Side-chain replacements in a minibinder against nitrite reductase subunit NirD

The target was NirD, the small subunit of nitrite reductase, from Planctomycetota.

Target sequence: MSLFAPESNPQWVRLCKLDELPKNQGKRFTVEGSEIAVFRTETGVFATDDYCPHMGDSLSAGRIWEGTVVCPRHMWAFRLTDGKCTDVPTLAVTTYQVDVRDGWVFIKRPNTSSPE

Starting minibinder sequence: PSYEERLKRLVDERLPDEAEEFRRIVKIIAKYVSPTMLRRMFEILSQRSPEEIRSNLIAVGELVLAMHQ

Co-folded model of the target and the binder:
Amino acid sequence: MSLFAPESNPQWVRLCKLDELPKNQGKRFTVEGSEIAVFRTETGVFATDDYCPHMGDSLSAGRIWEGTVVCPRHMWAFRLTDGKCTDVPTLAVTTYQVDVRDGWVFIKRPNTSSPE
Amino acid sequence: PSYEERLKRLVDERLPDEAEEFRRIVKIIAKYVSPTMLRRMFEILSQRSPEEIRSNLIAVGELVLAMHQ
């Protein structure tokens, strides 16, 4: 069991205070050159790439709807828990692990562990 | 009424000069997308500008036709 130590753990990035996230909306963050969408919902905090995988529309601008985020261009819904599209089974958006600790929101970058 | 019919009424109200064209687009979309997606489209688009409604219906219509050749 590893302690979560955000300032010294390169796998975790501290984003903001929880209170800075708008309820039932997305907010975009630039993390090391990547655009990340973070969503505060009634069931938790979730994070995805901000670019819709179909045509690159901003998901942080999309509506949260029944556990999904809805791309504003084509209205495709991506599950916040795993990023899979409910309308097109072969589409998915990358998700990131989120941890909320002491009122702070952290994300874990996917594939941050190298083979070594 | 069905969400297809609700979308058609939304088109009549918000896009009156183009209503006939966009009602046909809604009919095409309704043939290929799930009832859940139609409900989602109606709930979201009912709160959008005419330009956003127009843009979304064209985009979805073109996409469903392309996917079903």
């Amino acid at each position: 069991m590893s302690l979560f130590a955000p300032e010294s753990n390169p796998q975790w990035v501290r984003l903001c205070k929880l209170d800075e996230l708008p309820k039932n909306q997305g907010k975009r963050f630039t993390v090391e050159g990547s655009e990340i969408a973070v969503f505060r919902t009634e069931t938790g905090v979730f994070a995805t790439d901000d670019y819709c995988p179909h045509m690159g529309d901003s998901l942080s601008a999309g509506r949260i709807w029944e556990g999904t985020v809805v791309c504003p261009r084509h209205m495709w819904a991506f599950r916040l828990t795993d990023g899979k599209c409910t309308d097109v089974p072969t589409l998915a958006v990358t998700t990131y692990q989120v941890d909320v600790r002491d009122g702070w929101v952290f994300i874990k970058r996917p594939n941050t562990s190298s083979p070594e | 009424p069905s969400y297809e019919e609700r979308l058609k009424r939304l088109v009549d109200e918000r896009l009156p000069d183009e209503a006939e064209e966009f009602r046909r687009i809604v009919k095409i979309i309704a043939k290929y997308v799930s009832p859940t997606m139609l409900r989602r489209m109606f709930e979201i688009l009912s709160q959008r500008s005419p330009e956003e409604i127009r843009s979304n219906l064209i985009a979805v219509g073109e996409l469903v036709l392309a996917m079903h050749q």

The structures and binding effects described here, however plausible, were computed rather than measured.

1. The first mutant was R39H. In the third helix of the starting design, R39 lay against target W65 and formed a salt bridge with target E66. The R39H variant showed poorer predicted binding, and the starting design remained the incumbent, the best design so far. The mutant could not be placed reliably on the target. Histidine, shorter and mostly uncharged, was probably unable to both cover the tryptophan and pair with the glutamate.

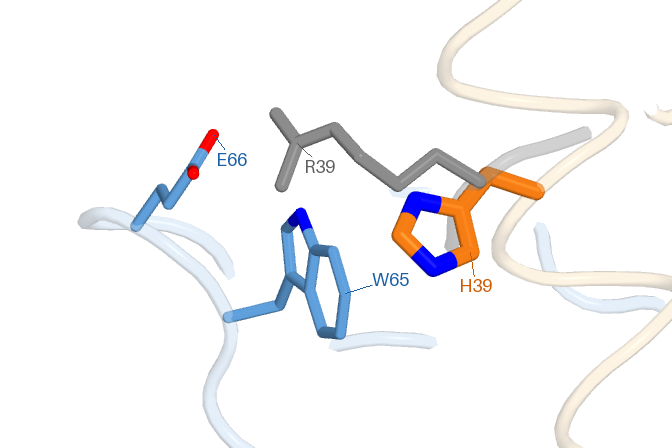
R39H beside target W65 and E66, with the old side chain in gray, the new one in orange and the target's residues in blue. In every panel, a dashed line is a polar contact in that particular model; the text follows the consensus of the predictions, so the two can differ.

2. M41K replaced a third-helix methionine that rested on target M75. There was reason to expect that this would make binding much weaker. No dependable binding position emerged. Lysine resembles methionine in length but ends in a charge, which is likely to be costly where nonpolar side chains meet.

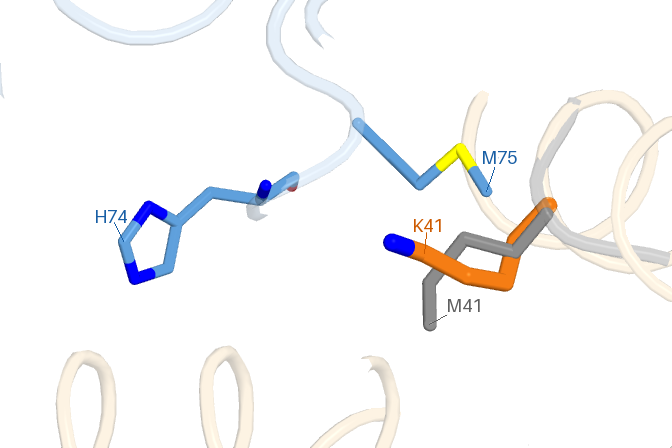
M41K with target H74 and M75.

3. R40Q altered a third-helix arginine with several roles. It lay against target W65, V70 and A77, donated a hydrogen bond to the backbone of target M75, and formed a salt bridge with target D87. In the R40Q variant, the binder's predicted hold on the target was far weaker, and its placement was uncertain. Glutamine can donate hydrogen bonds, but it presumably lacked the reach and charge to do all that arginine did.

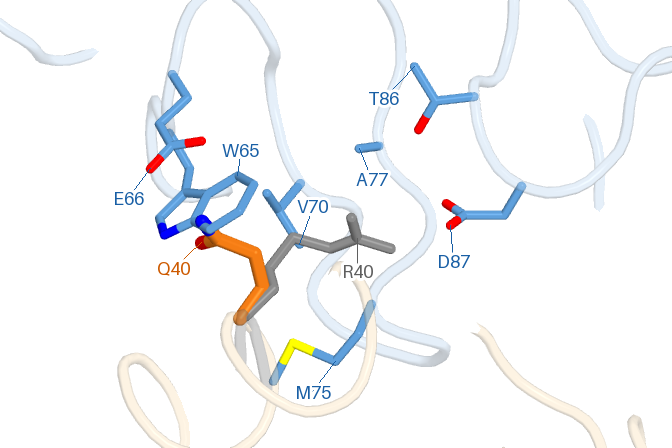
R40Q among target W65, V70, M75, A77 and D87.

4. V60D lay in the fourth helix, where the binder's valine leaned on target H74. The V60D variant showed much poorer computed binding, with no well-defined complex. A carboxylate in this spot would probably have had to shed water without finding a good partner, and aspartate is also a weak helix former.

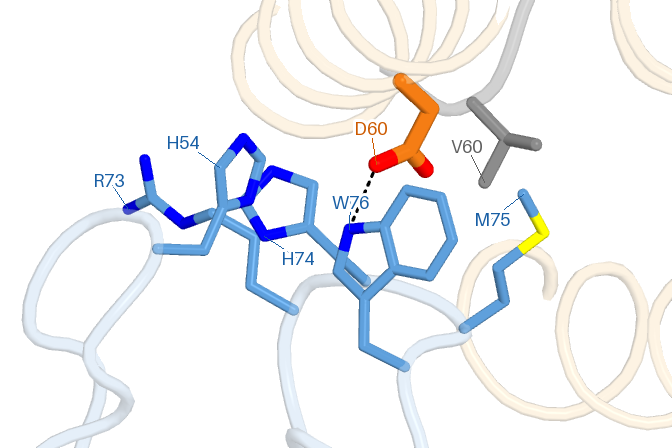
V60D near target H54, R73, H74, M75 and W76.

5. R40E returned to the arginine that linked the target's W65, V70 and A77 to its M75 backbone and D87. The calculations suggested that this replacement made binding far weaker. They settled on no reliable arrangement of the chains. Glutamate cannot donate the backbone hydrogen bond and might have repelled target D87, although the result with neutral glutamine implied that losing arginine was damaging enough.

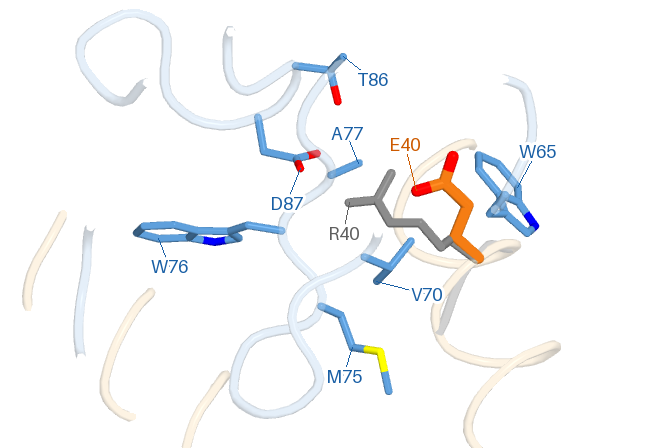
R40E with target W65, V70, M75, A77 and D87.

6. N56H changed a fourth-helix asparagine that hydrogen-bonded to the backbone of target R73 and touched target M75. In this mutant, the modelled hold on the target was much weaker, and the binder's position was left in doubt. A bond to a backbone demands a particular distance and angle, which the larger histidine ring may have been unable to meet.

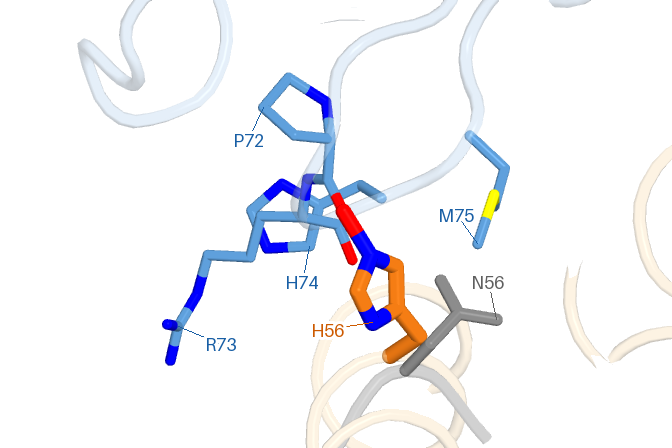
N56H beside target P72, R73, H74 and M75.

7. I44M replaced a third-helix isoleucine nestled against target R63, V70 and M75. The I44M variant showed poorer predicted binding. The binder shifted, and the methionine met target R73 and M75. Binder V33 reached target W76, S34 bonded to target D87, and R40 came against target M75. However, binder R39 and R40 both left target W65, and the salt bridge from R39 to target E66 broke. The longer, unbranched side chain apparently did not seat the helix as isoleucine had.

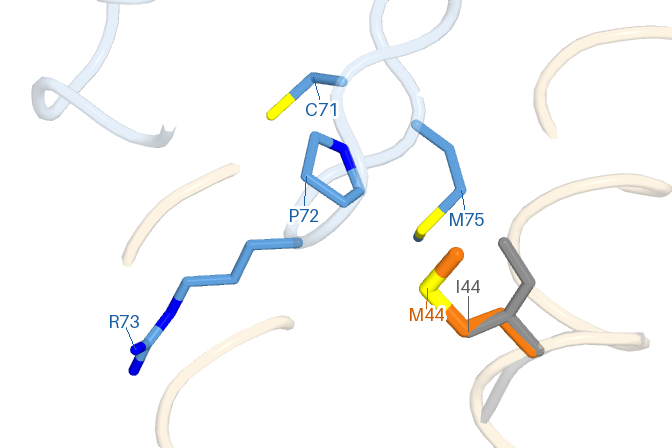
I44M with target C71, P72, R73 and M75, the old binder superposed on the new.

8. M37N exchanged a third-helix methionine that lay on the ring of target W76. There was reason to expect much weaker binding from this replacement, and no trustworthy model of the complex was obtained. A short, polar amide was probably a poor substitute for a flexible, nonpolar chain on an aromatic surface.

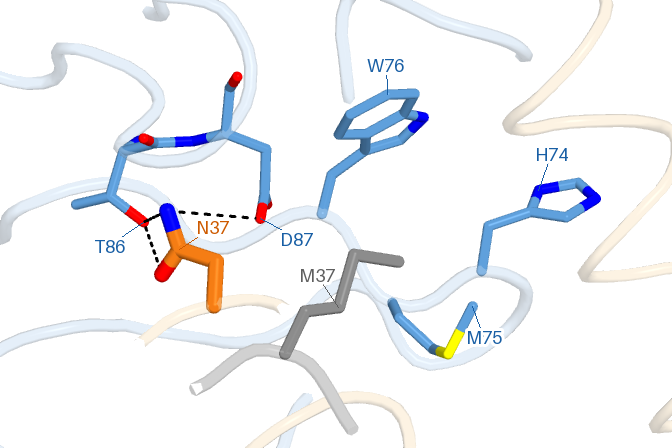
M37N near target H74, M75, W76 and D87.

9. R39E reversed the charge of the arginine that covered target W65 and paired with target E66. In the R39E variant, the binder's predicted hold was weaker, and its location on the target was unresolved. Glutamate could not pair with E66, but the loss was in the same range as with histidine, so the absence of arginine may have mattered more than repulsion. The starting design was still the incumbent.

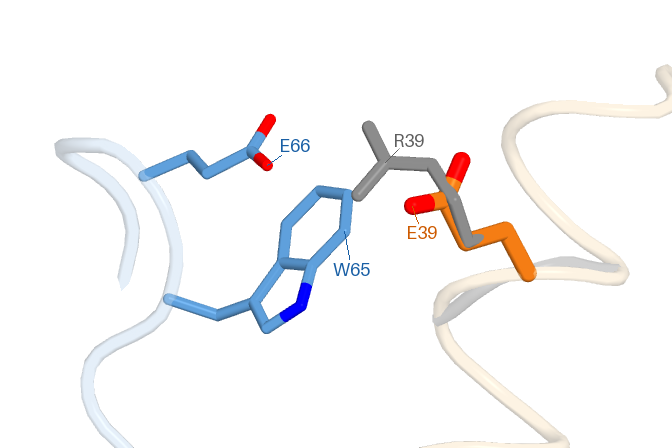
R39E beside target W65 and E66.

10. M67A shortened a methionine near the end of the fourth helix that only grazed target W76. The M67A variant showed much better predicted binding and became the incumbent, so later mutants all carried A67. The alanine made no lasting contact with the target, and the contacts did not explain the gain. Alanine may have steadied the helix or removed bulk that contributed little at the rim of the interface.

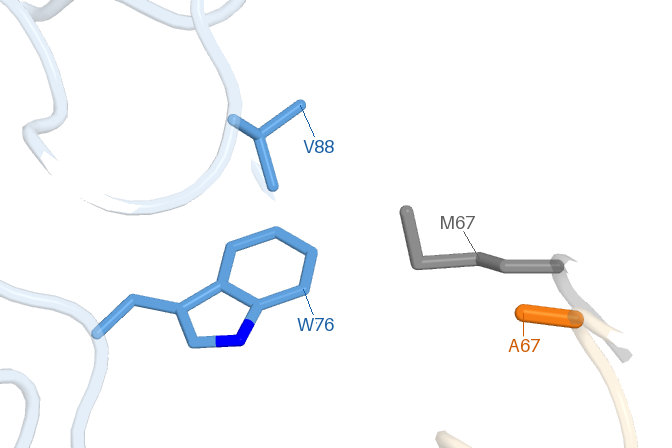
M67A with target W76 and V88.

11. M37F replaced the methionine that, in the new incumbent, touched both target M75 and W76. The models indicated that this made binding much weaker. Phenylalanine kept both neighbors and added target D87. Binder R40 also gained contact with target M75, N56 met target H74, and R48 bonded to the backbone of target P72. Yet binder T36 lost target W65, R39 lost its salt bridge to target E66, and R40 left target A77. Taken with M37N, this suggested that the site needed methionine's pliable shape as well as its nonpolar character.

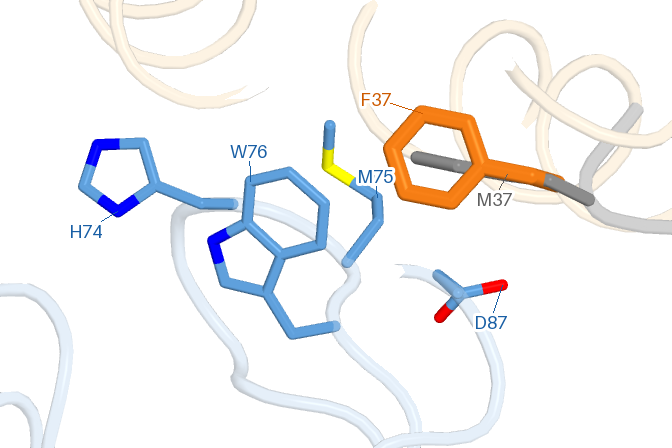
M37F among target H74, M75, W76 and D87.

12. T36I changed a third-helix threonine that sat against target W65. In the T36I variant, the computed hold on the target was far weaker. The binder moved, and the isoleucine scarcely reached W65. Binder S34 formed hydrogen bonds with target D87 and R40 met target M75, but R39 and R40 lost W65, and R39 parted from target E66. The extra bulk or the missing hydroxyl may have unsettled this end of the helix.

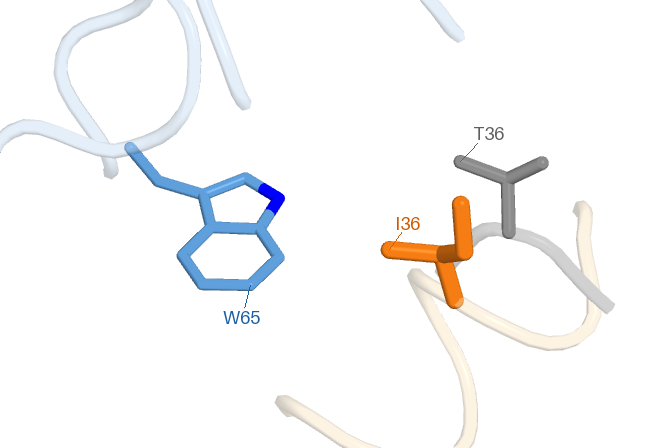
T36I beside target W65.

13. M41A trimmed the methionine resting on target M75 to a methyl group. The M41A variant showed much poorer modelled binding. Alanine only brushed M75. Binder S34 bonded to target D87 and E43 paired with target R63, while T36 and R40 lost target W65 and R39 lost its salt bridge to target E66. Since neither a long charged residue nor a small nonpolar one had served, position 41 appeared to need both length and hydrophobicity.

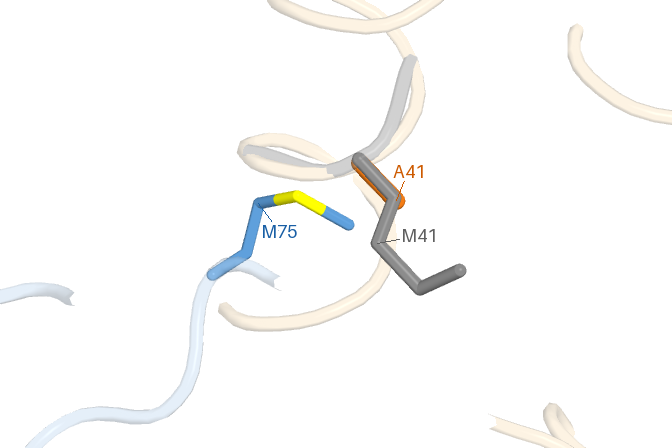
M41A with target M75, the old binder superposed on the new.

14. E43P replaced a third-helix glutamate that hydrogen-bonded to target W65 and lay close to the like charge of target E66. There was reason to expect that E43P would weaken binding greatly. Proline had no stable contact with the target, and the binder shifted. Its V60 reached target W76 and its L63 reached target V88 and L91, but T36 and R39 came away from target W65, and the bridge to target E66 was lost. Proline probably distorted the helix, so the worth of the lost hydrogen bond could not be judged separately.

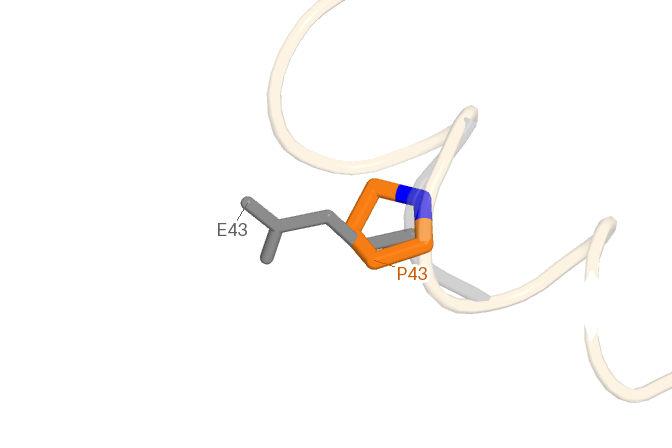
The E43P replacement, with the old binder superposed on the new and no target residue close enough to be drawn.

15. R39L put a nonpolar residue in place of the arginine that spanned target W65 and E66. In this mutant, the binder's predicted hold was much weaker. Leucine hardly touched W65 and could form no salt bridge. Binder T36 and E43 also lost W65, and R40 lost target A77. New contacts from binder R40, V60 and L63 to target M75, W76 and V88, respectively, evidently did not compensate. Like histidine and glutamate, leucine lacked arginine's combination of reach and positive charge.

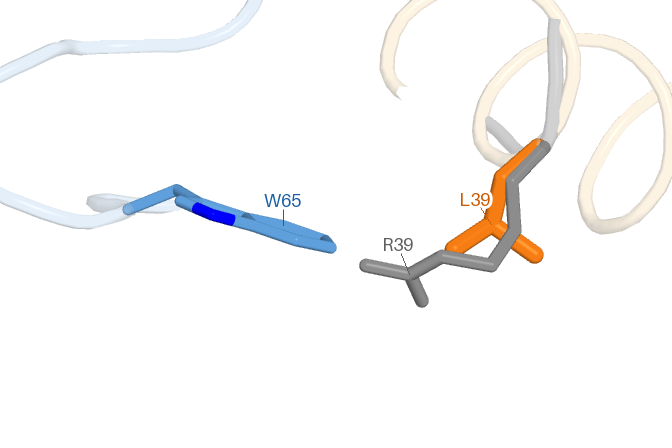
R39L beside target W65.

16. R48A removed an arginine in the loop between the third and fourth helices, where it made only glancing contact with target R63. The R48A variant showed much better predicted binding and became the incumbent, with A48 carried forward alongside A67. Alanine likewise only skimmed R63. Binder E52 now formed a salt bridge with that arginine and I44 gained contact with target W65, although Q47 lost its hydrogen bond to R63. Removing a nearby positive charge may have relieved repulsion and freed R63 to pair with the glutamate.

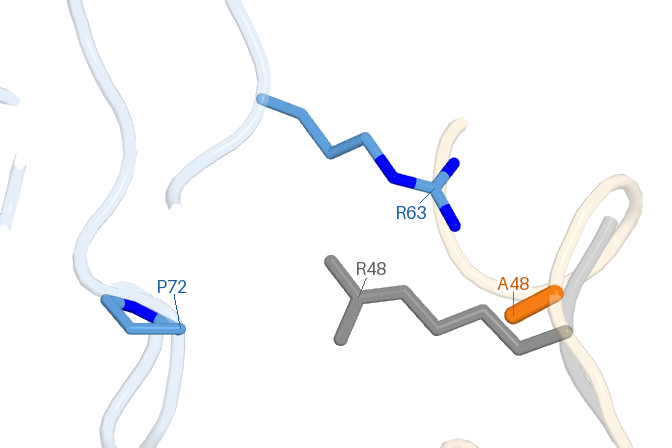
R48A with target R63 and P72.

17. I44V removed a single carbon from the isoleucine that now touched target R63, W65, V70 and M75. The calculations suggested that I44V made binding weaker, and the incumbent stood. Valine kept the other neighbors but no longer reached V70. Together with I44M, this pointed to a site that was sensitive to both length and branching.

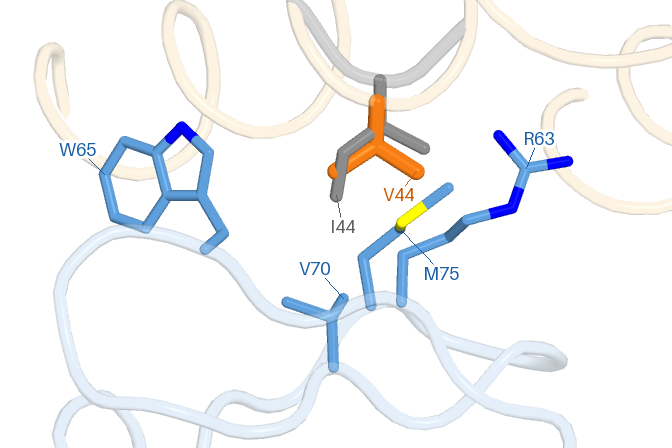
I44V among target R63, W65, V70 and M75.

18. R40Y placed an aromatic ring where arginine had lain along target W65, V70 and A77 and bonded to target D87 and the M75 backbone. In the R40Y variant, the predicted hold on the target was far weaker, and no credible complex emerged. Tyrosine offered bulk but, like glutamine and glutamate, probably could not reproduce the bonds made by arginine's charged tip.

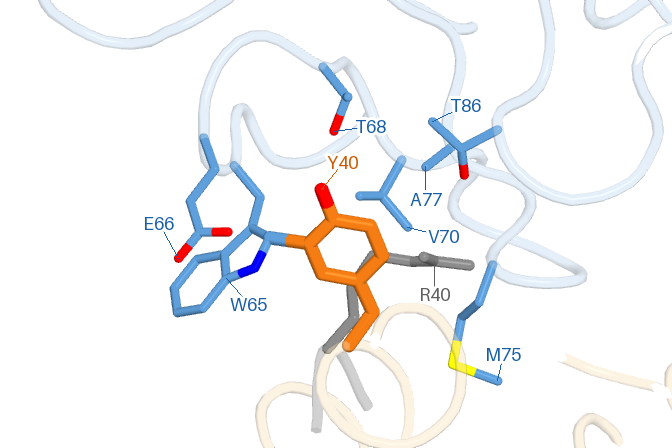
R40Y with target W65, E66, V70, M75 and A77.

The best design overall was M67A+R48A. It was predicted to bind far better than the starting design, and its interface was modelled with confidence.

Final minibinder sequence: PSYEERLKRLVDERLPDEAEEFRRIVKIIAKYVSPTMLRRMFEILSQASPEEIRSNLIAVGELVLAAHQ

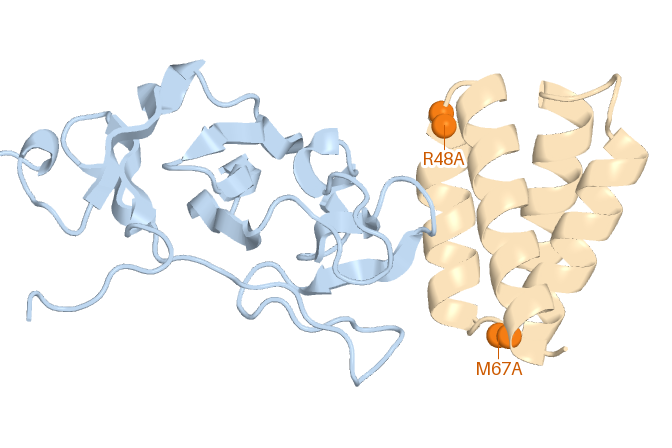
The whole final complex, with the target in pale blue, the binder in pale orange and the side chains changed by M67A+R48A as orange spheres.

The predictions favored a binder whose third helix covered target W65, V70, M75 and W76 with closely fitted side chains. Arginine was preferred at binder position 40, reaching target D87 and the M75 backbone, and at 39, spanning target W65 and E66. Flexible, nonpolar methionines suited 37 and 41, isoleucine suited 44, and threonine suited 36. Glutamate at 43 supplied a hydrogen bond to target W65, though it was compared only with proline.

On the fourth helix, the models favored asparagine at 56, bonded to the backbone of target P72 and R73, and nonpolar valine at 60, against target H74 and M75. Binder L45 on target M75, E52 on target R63, A59 on target R73, and L63 on target H54, H74 and W76 completed the interface but were never varied. At the margins, alanine was favored over the long side chains at 48 and 67, which had scarcely engaged the target.

The predictions argued against charged or polar residues at the nonpolar contacts, changes of size at the closely fitted positions, proline within the third helix, and probably a positive charge next to target R63. Mutants that gave up contacts around target W65 and E66 were consistently predicted to bind less well, whatever they gained elsewhere.